# Fitting a nanobody to a DUF7455 domain

The target is a DUF7455 domain-containing protein from an Actinomycetes bacterium. Its site mixes small helical side chains and greasy strand residues with histidines, acids and exposed backbone. A binder must cover the nonpolar patches without crowding them or leaving buried polar groups unpaired.

Target sequence: MASTHTPESVTPAAPQLDATDRCDSCGAQAYVRVRVQSGELFFCAHHAAAVRDALQPTALEWHDESDRLRTEHGA

Starting nanobody: QVQLQESGGGLVQPGGSLRLSCAASGLESSFNVMSWYRQAPGKERELVATTFSAKDITQYADSVKGRFTISRDNAKNTVSLQMNSLKPEDTAVYYCNLIELFYYDSDEYWGQGTQVTVSS

All structures and binding effects here are predicted, not measured. Numbering is sequential along each chain, rather than following an antibody scheme. Each candidate is built on and compared with the template, the best design so far.

## Leucine 101 to phenylalanine

In the binder's CDR3 loop, Leu101 rests against the target's Ser25, His47 and Val51. For the phenylalanine variant, we'd expect binding to be much weaker than the template's. No reliable pose emerges, so the new contacts are unknown, but the ring may be too bulky for this space.

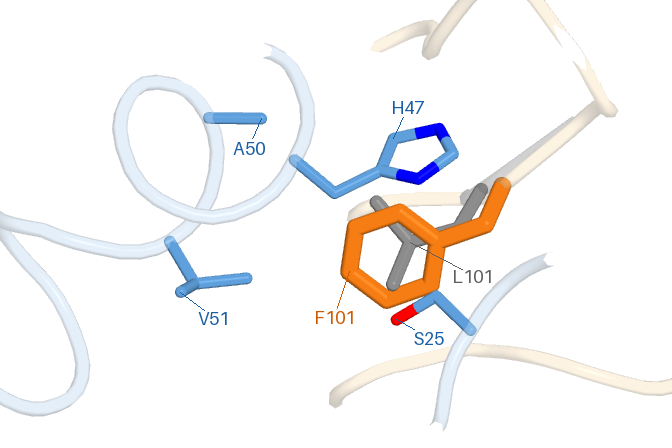
Leucine 101 to phenylalanine near Ser25, His47 and Val51, with the old side chain gray, the new one orange and target residues blue. Only one of the repeated predictions is pictured each time, with dashes for its possible hydrogen bonds; some don't hold up in repeat predictions, and the text doesn't count them.

## Threonine 58 to isoleucine and isoleucine 99 to valine

The backbone of Thr58, in CDR2, hydrogen-bonds to the target's Ser38, while Ile99 in CDR3 covers its Ala50 and Val51. Once both replacements are introduced, the binder is predicted to be neither tighter nor weaker. Ile58 only grazes the target's Ser38, and Val99 keeps just Ala50. The lost contacts appear dispensable here, and the template stays.

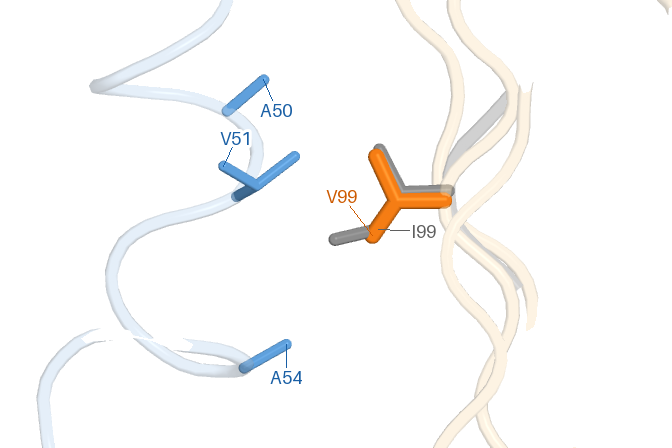
Isoleucine 99 to valine, beside the target's Ala50, Val51 and Ala54.

## Phenylalanine 52 to valine and aspartate 105 to serine

Phe52 in CDR2 lies against the target's Asp24 and Leu41, and the backbone of Asp105 in CDR3 hydrogen-bonds to its His46 and His47. In terms of predicted binding, the pair is an improvement over the template.

Val52 brushes the target's Leu41 and Leu55, and Ser105 keeps the His47 bond. Several contacts fade elsewhere, but the binder's Phe31 now reaches the target's Asp24 and Phe43. Removing one ring may let another settle in, although neither replacement can be credited alone. This candidate becomes the template.

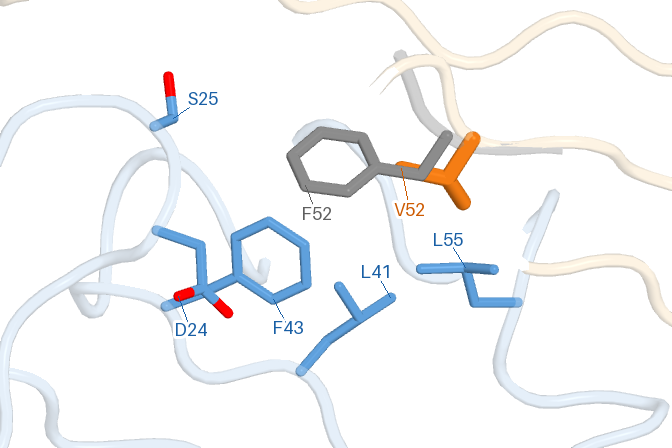
Phenylalanine 52 to valine, among the target's Asp24, Leu41, Phe43 and Leu55.

## Tyrosine 103 to phenylalanine

Tyr103 in CDR3 leans on the target's Cys26. With phenylalanine in place, predicted binding stays level. The ring keeps that contact, suggesting that the hydroxyl adds little. The template is unchanged.

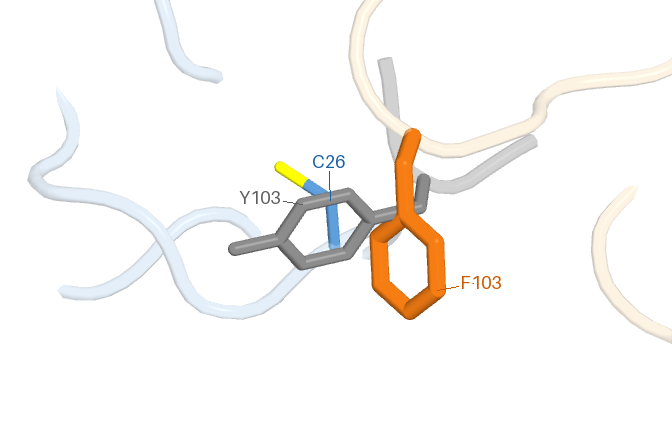
Tyrosine 103 to phenylalanine, next to the target's Cys26.

## Tyrosine 103 to serine

This replacement removes the ring that meets the target's Cys26. For the serine variant, we'd expect binding on par with the template's. Ser103 only skims the target's Cys26 and His47, so even the ring seems optional. Tyrosine stays.

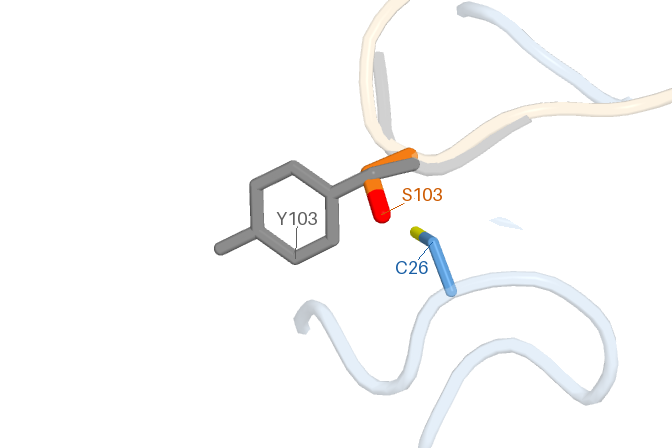
Tyrosine 103 to serine, beside the target's Cys26.

## Serine 35 to aspartate and serine 106 to arginine

Ser35 in CDR1 lightly touches the target's Ala54, as Ser106 in CDR3 does its His46 and Ala50. Once both replacements are introduced, the modelled binder becomes much weaker. Arg106 hydrogen-bonds to the backbone of the target's Ala50, but the binder's Ser105 loses its bond to the target's His47. Arginine may displace the loop, or Asp35 may be a poorly solvated charge.

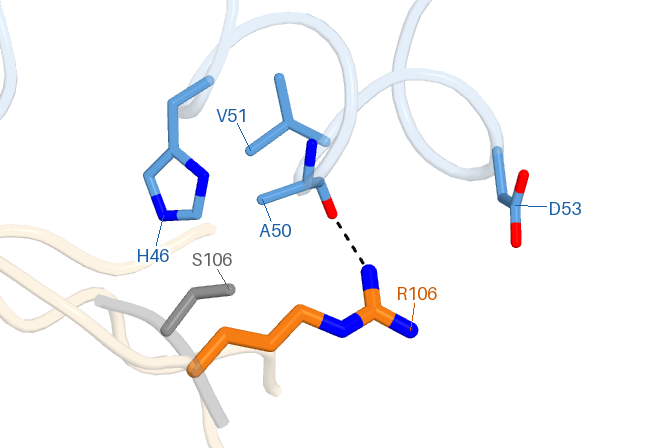
Serine 106 to arginine, near the target's His46, Ala50 and Asp53.

## Valine 33 to tryptophan and tyrosine 104 to leucine

Val33 in CDR1 grazes the target's Val51 and Ala54, and Tyr104 in CDR3 grazes its His46. In terms of predicted binding, the pair is a large step backward.

Trp33 reaches the target's Leu41, Phe43, Val51 and Leu55, and Leu104 meets its Ala28 and Cys44. However, the binder's Thr50 and Lys55 lose hydrogen bonds to the target's backbone, and Phe31 leaves the target's Phe43. The added bulk may gain nonpolar contact by displacing better interactions.

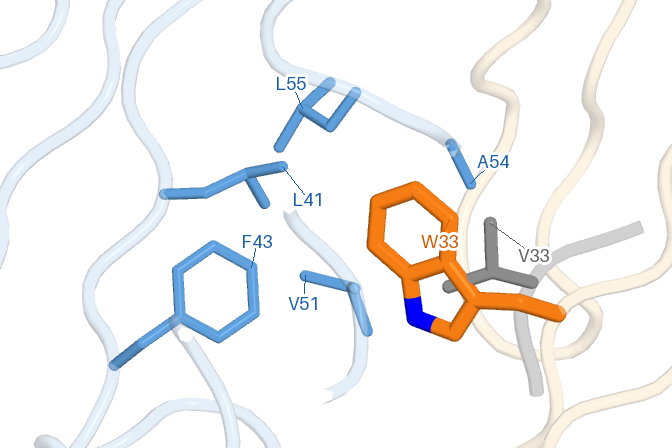
Valine 33 to tryptophan, among the target's Leu41, Phe43, Val51 and Leu55.

## Tyrosine 103 to glycine and serine 105 to threonine

Tyr103 contacts the target's Cys26, and the backbone of Ser105 bonds to its His47. With both replacements in place, computed binding stays level. Gly103 and Thr105 each hydrogen-bond to the target's His47 through their backbones, which may explain why these side chains can change. The template stays.

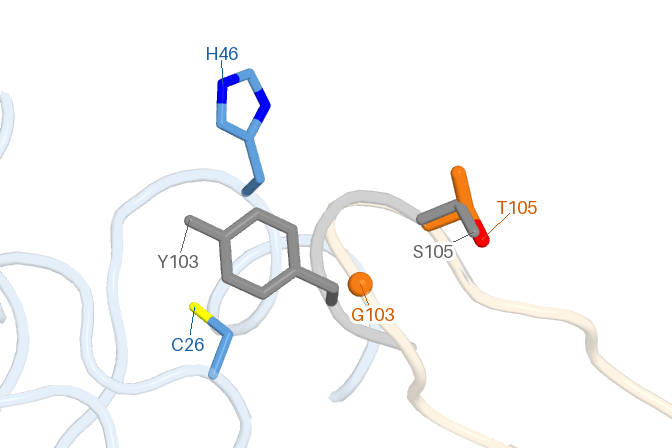
Tyrosine 103 to glycine and serine 105 to threonine, near the target's Cys26 and His46.

## Leucine 101 to isoleucine and tyrosine 104 to arginine

Leu101 spans the target's Ser25, His47 and Val51, while Tyr104 skims its His46. For this variant, we'd expect binding to be far weaker than the template's. Arg104 gains a backbone hydrogen bond to the target's His46, but Ile101 misses its Val51. Branching nearer the backbone may spoil the fit, though arginine could share the blame.

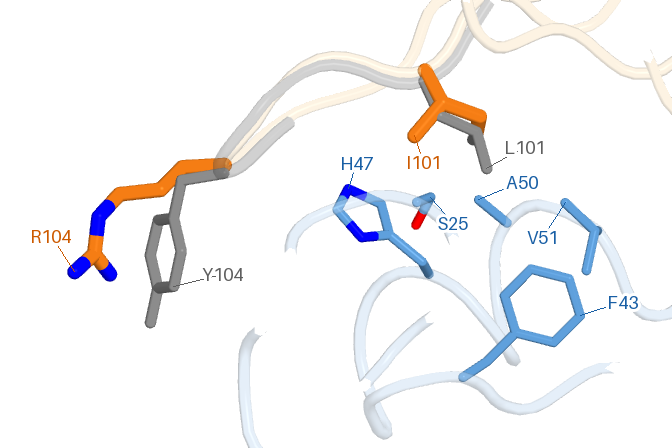
Leucine 101 to isoleucine and tyrosine 104 to arginine, with the target's Ser25, His47 and Val51.

## Isoleucine 99 to phenylalanine and tyrosine 103 to tryptophan

Ile99 covers the target's Ala50 and Val51, and Tyr103 meets its Cys26. Once both replacements are introduced, the binder is predicted to become much weaker. Trp103 keeps the target's Cys26, while Phe99 keeps only its Ala50. Val99 also lost that Val51 contact without evident cost, so excess bulk at either position is a likelier cause.

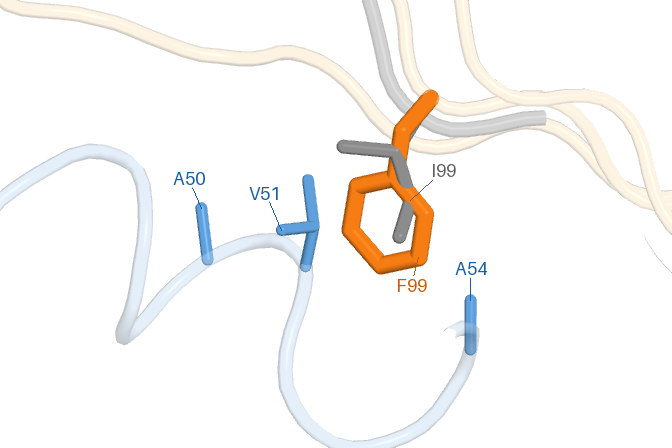
Isoleucine 99 to phenylalanine, beside the target's Ala50, Val51 and Ala54.

## Serine 105 to proline and serine 106 to threonine

Ser105 bonds through its backbone to the target's His47, and Ser106 brushes its His46 and Ala50. In terms of predicted binding, the pair is a step backward. Thr106 settles against the target's His47 and Ala50, but Pro105 loses the hydrogen bond. Proline lacks an amide hydrogen and restricts the backbone, either of which might account for the decline.

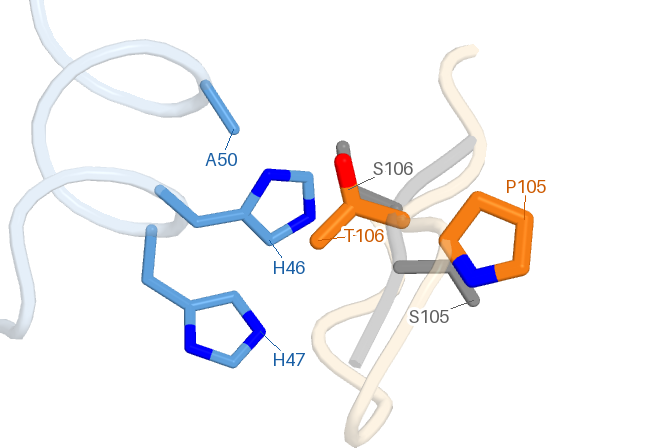
Serine 105 to proline and serine 106 to threonine, by the target's His46, His47 and Ala50.

## Glutamine 59 to tryptophan

Gln59 in CDR2 lies against the target's Val36. With tryptophan in place, predicted binding falls sharply. The ring meets the target's Thr58 instead, and the binder's Thr50 loses its bond to the backbone of the target's Ala54. The large ring probably shifts this side of the interface.

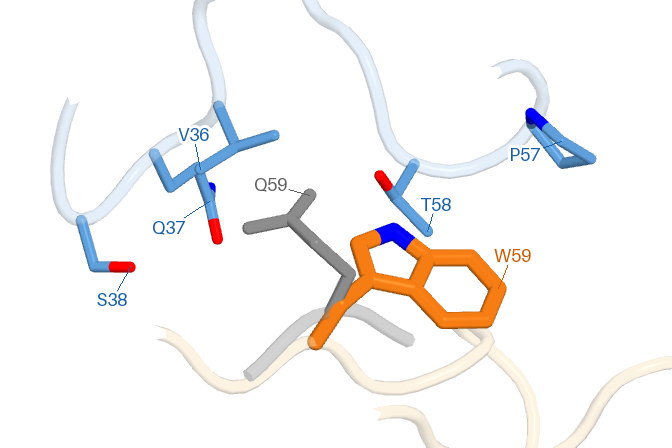
Glutamine 59 to tryptophan, near the target's Val36, Pro57 and Thr58.

## Phenylalanine 31 to leucine and phenylalanine 102 to lysine

Phe31 in CDR1 contacts the target's Asp24, Ser25 and Phe43, and the backbone of Phe102 in CDR3 bonds to its His47. For this variant, we'd expect binding to be much weaker than the template's. Lys102 preserves the bond, while Leu31 retains only the target's Ser25. Lost aromatic packing is a plausible cause, although the lysine is not tested alone.

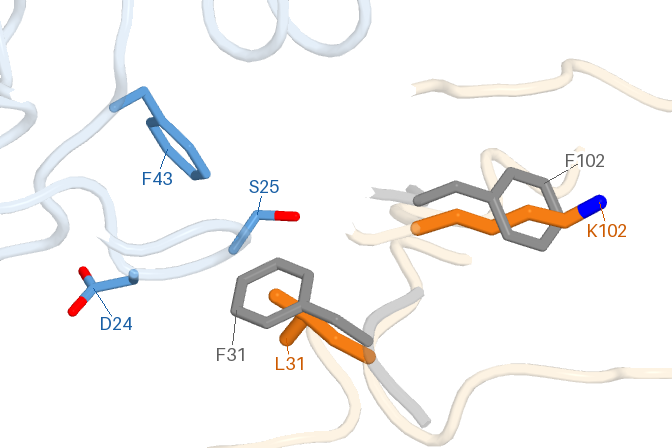
Phenylalanine 31 to leucine and phenylalanine 102 to lysine, with the target's Asp24, Ser25 and Phe43.

## Serine 35 to threonine and leucine 101 to isoleucine

Ser35 grazes the target's Ala54, and Leu101 touches its Ser25, His47 and Val51. Once both replacements are introduced, the modelled binder becomes weaker. Thr35 sits much as serine does, while Ile101 again misses the target's Val51. The repeated loss points toward position 101, without clearing the threonine.

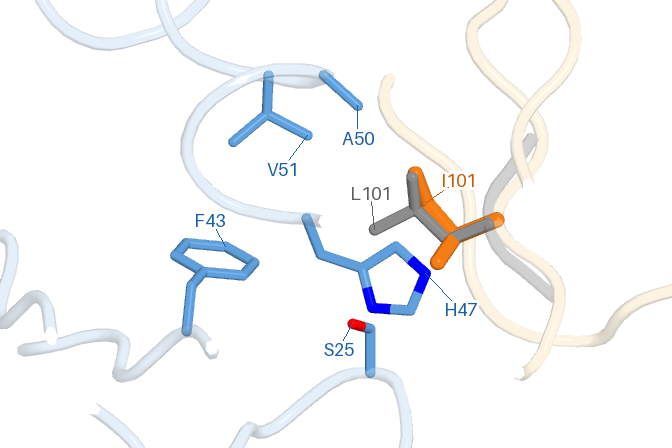
Leucine 101 to isoleucine, near the target's Ser25, His47 and Val51.

## Tyrosine 103 to tryptophan and serine 106 to arginine

Tyr103 rests on the target's Cys26, and Ser106 skims its His46 and Ala50. In terms of predicted binding, the pair is a large step backward. Trp103 keeps its contact and Arg106 bonds to the backbone of the target's Ala50, but the binder's Ser105 again loses its bond to the target's His47. Both arginine candidates show this exchange, suggesting a distorted loop, though tryptophan may contribute.

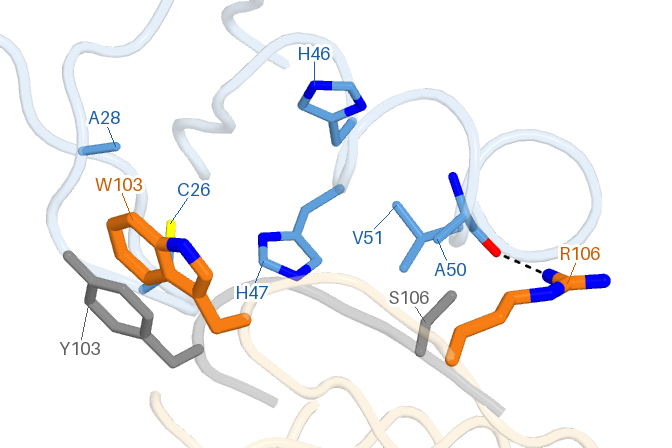
Tyrosine 103 to tryptophan and serine 106 to arginine, near the target's Cys26, His47 and Ala50.

## Serine 35 to threonine and leucine 101 to aspartate

Ser35 sits lightly against the target's Ala54, while Leu101 bridges its Ser25, His47 and Val51. With both replacements in place, computed binding falls steeply. Asp101 hydrogen-bonds to the target's Ser25 but abandons its Val51. The drop exceeds that with Thr35 and Ile101, so the new bond probably cannot repay the cost of partly burying a charge.

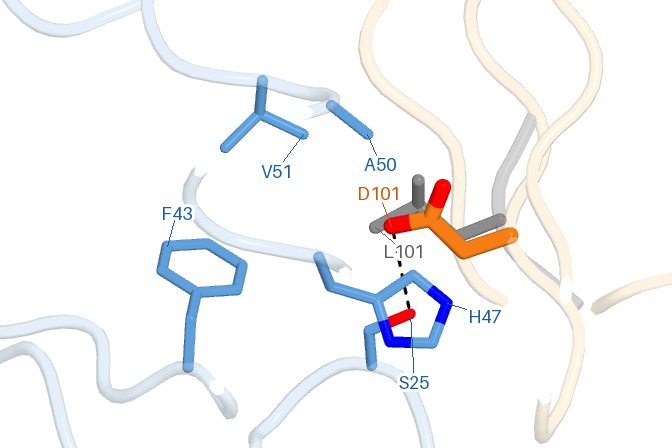
Leucine 101 to aspartate, near the target's Ser25, His47 and Val51.

## Glutamate 28 to isoleucine

Glu28 in CDR1 makes no lasting contact with the target. For the isoleucine variant, we'd expect binding to be stronger than the template's. Ile28 makes no lasting contact either, so contacts do not explain the gain. A change in loop shape or overall charge is possible. This candidate becomes the template.

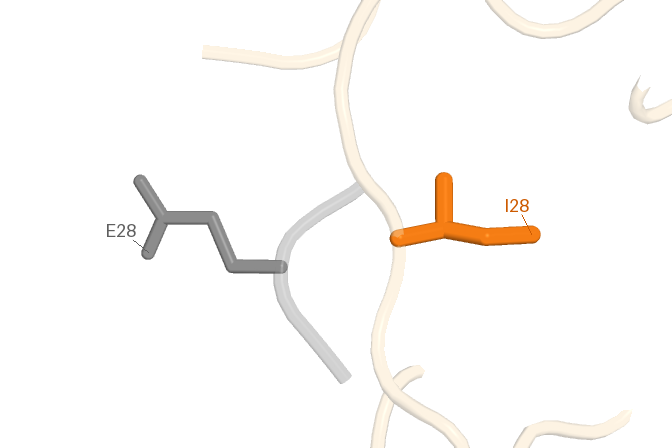
Glutamate 28 to isoleucine, with the old binder laid onto the new pose and no target residue close enough to draw.

## Leucine 101 to valine

Leu101 still touches the target's Ser25, His47 and Val51. Once valine is introduced, the binder is predicted to become much weaker. Val101 falls short of the target's Val51, and the binder's Ser105 loses its bond to the target's His47. Since valine is the only replacement, leucine's reach and shape appear important. The template stays.

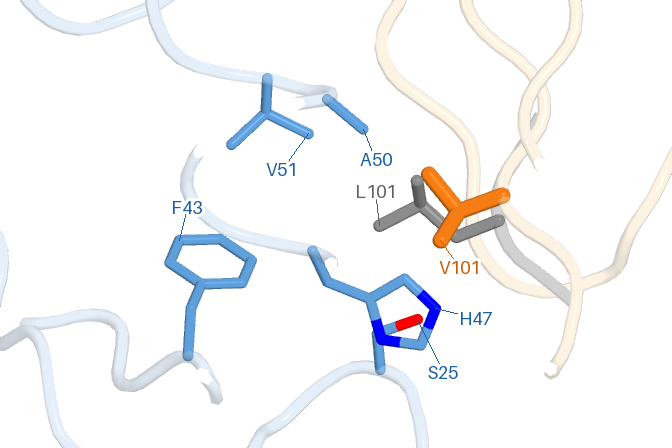
Leucine 101 to valine, near the target's Ser25, His47 and Val51.

## The resulting design

The best design carries glutamate 28 to isoleucine, phenylalanine 52 to valine and aspartate 105 to serine. Its predicted binding is far stronger than the starting nanobody's, with moderate confidence in the modelled interface.

Final nanobody: QVQLQESGGGLVQPGGSLRLSCAASGLISSFNVMSWYRQAPGKERELVATTVSAKDITQYADSVKGRFTISRDNAKNTVSLQMNSLKPEDTAVYYCNLIELFYYSSDEYWGQGTQVTVSS

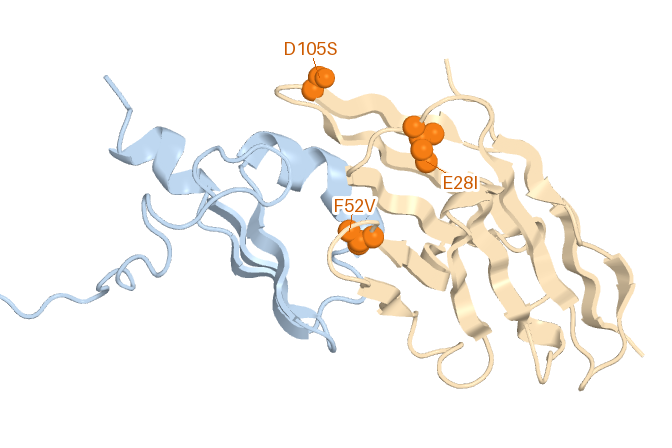
The final complex, with the target pale blue, the binder pale orange and side chains that differ from the start as orange spheres.

## What this target wants

The predictions favor closely fitted nonpolar side chains. Binder position 101 is the clearest case: leucine spans the target's Ser25, His47 and Val51, and every candidate replacing it fares worse. With less certainty, they favor phenylalanine at 31 against the target's Phe43, and a modest aliphatic residue at 99 over its helix.

Polar contacts frame this core. The binder's Tyr37 and Thr50 bond to the target's backbone at Asp53 and Ala54, its Lys55 forms a salt bridge with the target's Asp24, and its backbone at 102 and 105 engages the target's His47. The binder's Ile57 and Gln59 cover the target's Val36.

The models also favor valine at binder position 52 together with serine at 105, and isoleucine at 28 for unclear reasons. Position 103 tolerates phenylalanine or much smaller residues. The predictions disfavor tryptophan at 59 and, from paired replacements only, large rings at 33 and 99, tryptophan at 103, aspartate at 35, arginine at 104 or 106, and proline at 105. Added contacts tend not to help when they displace existing backbone hydrogen bonds.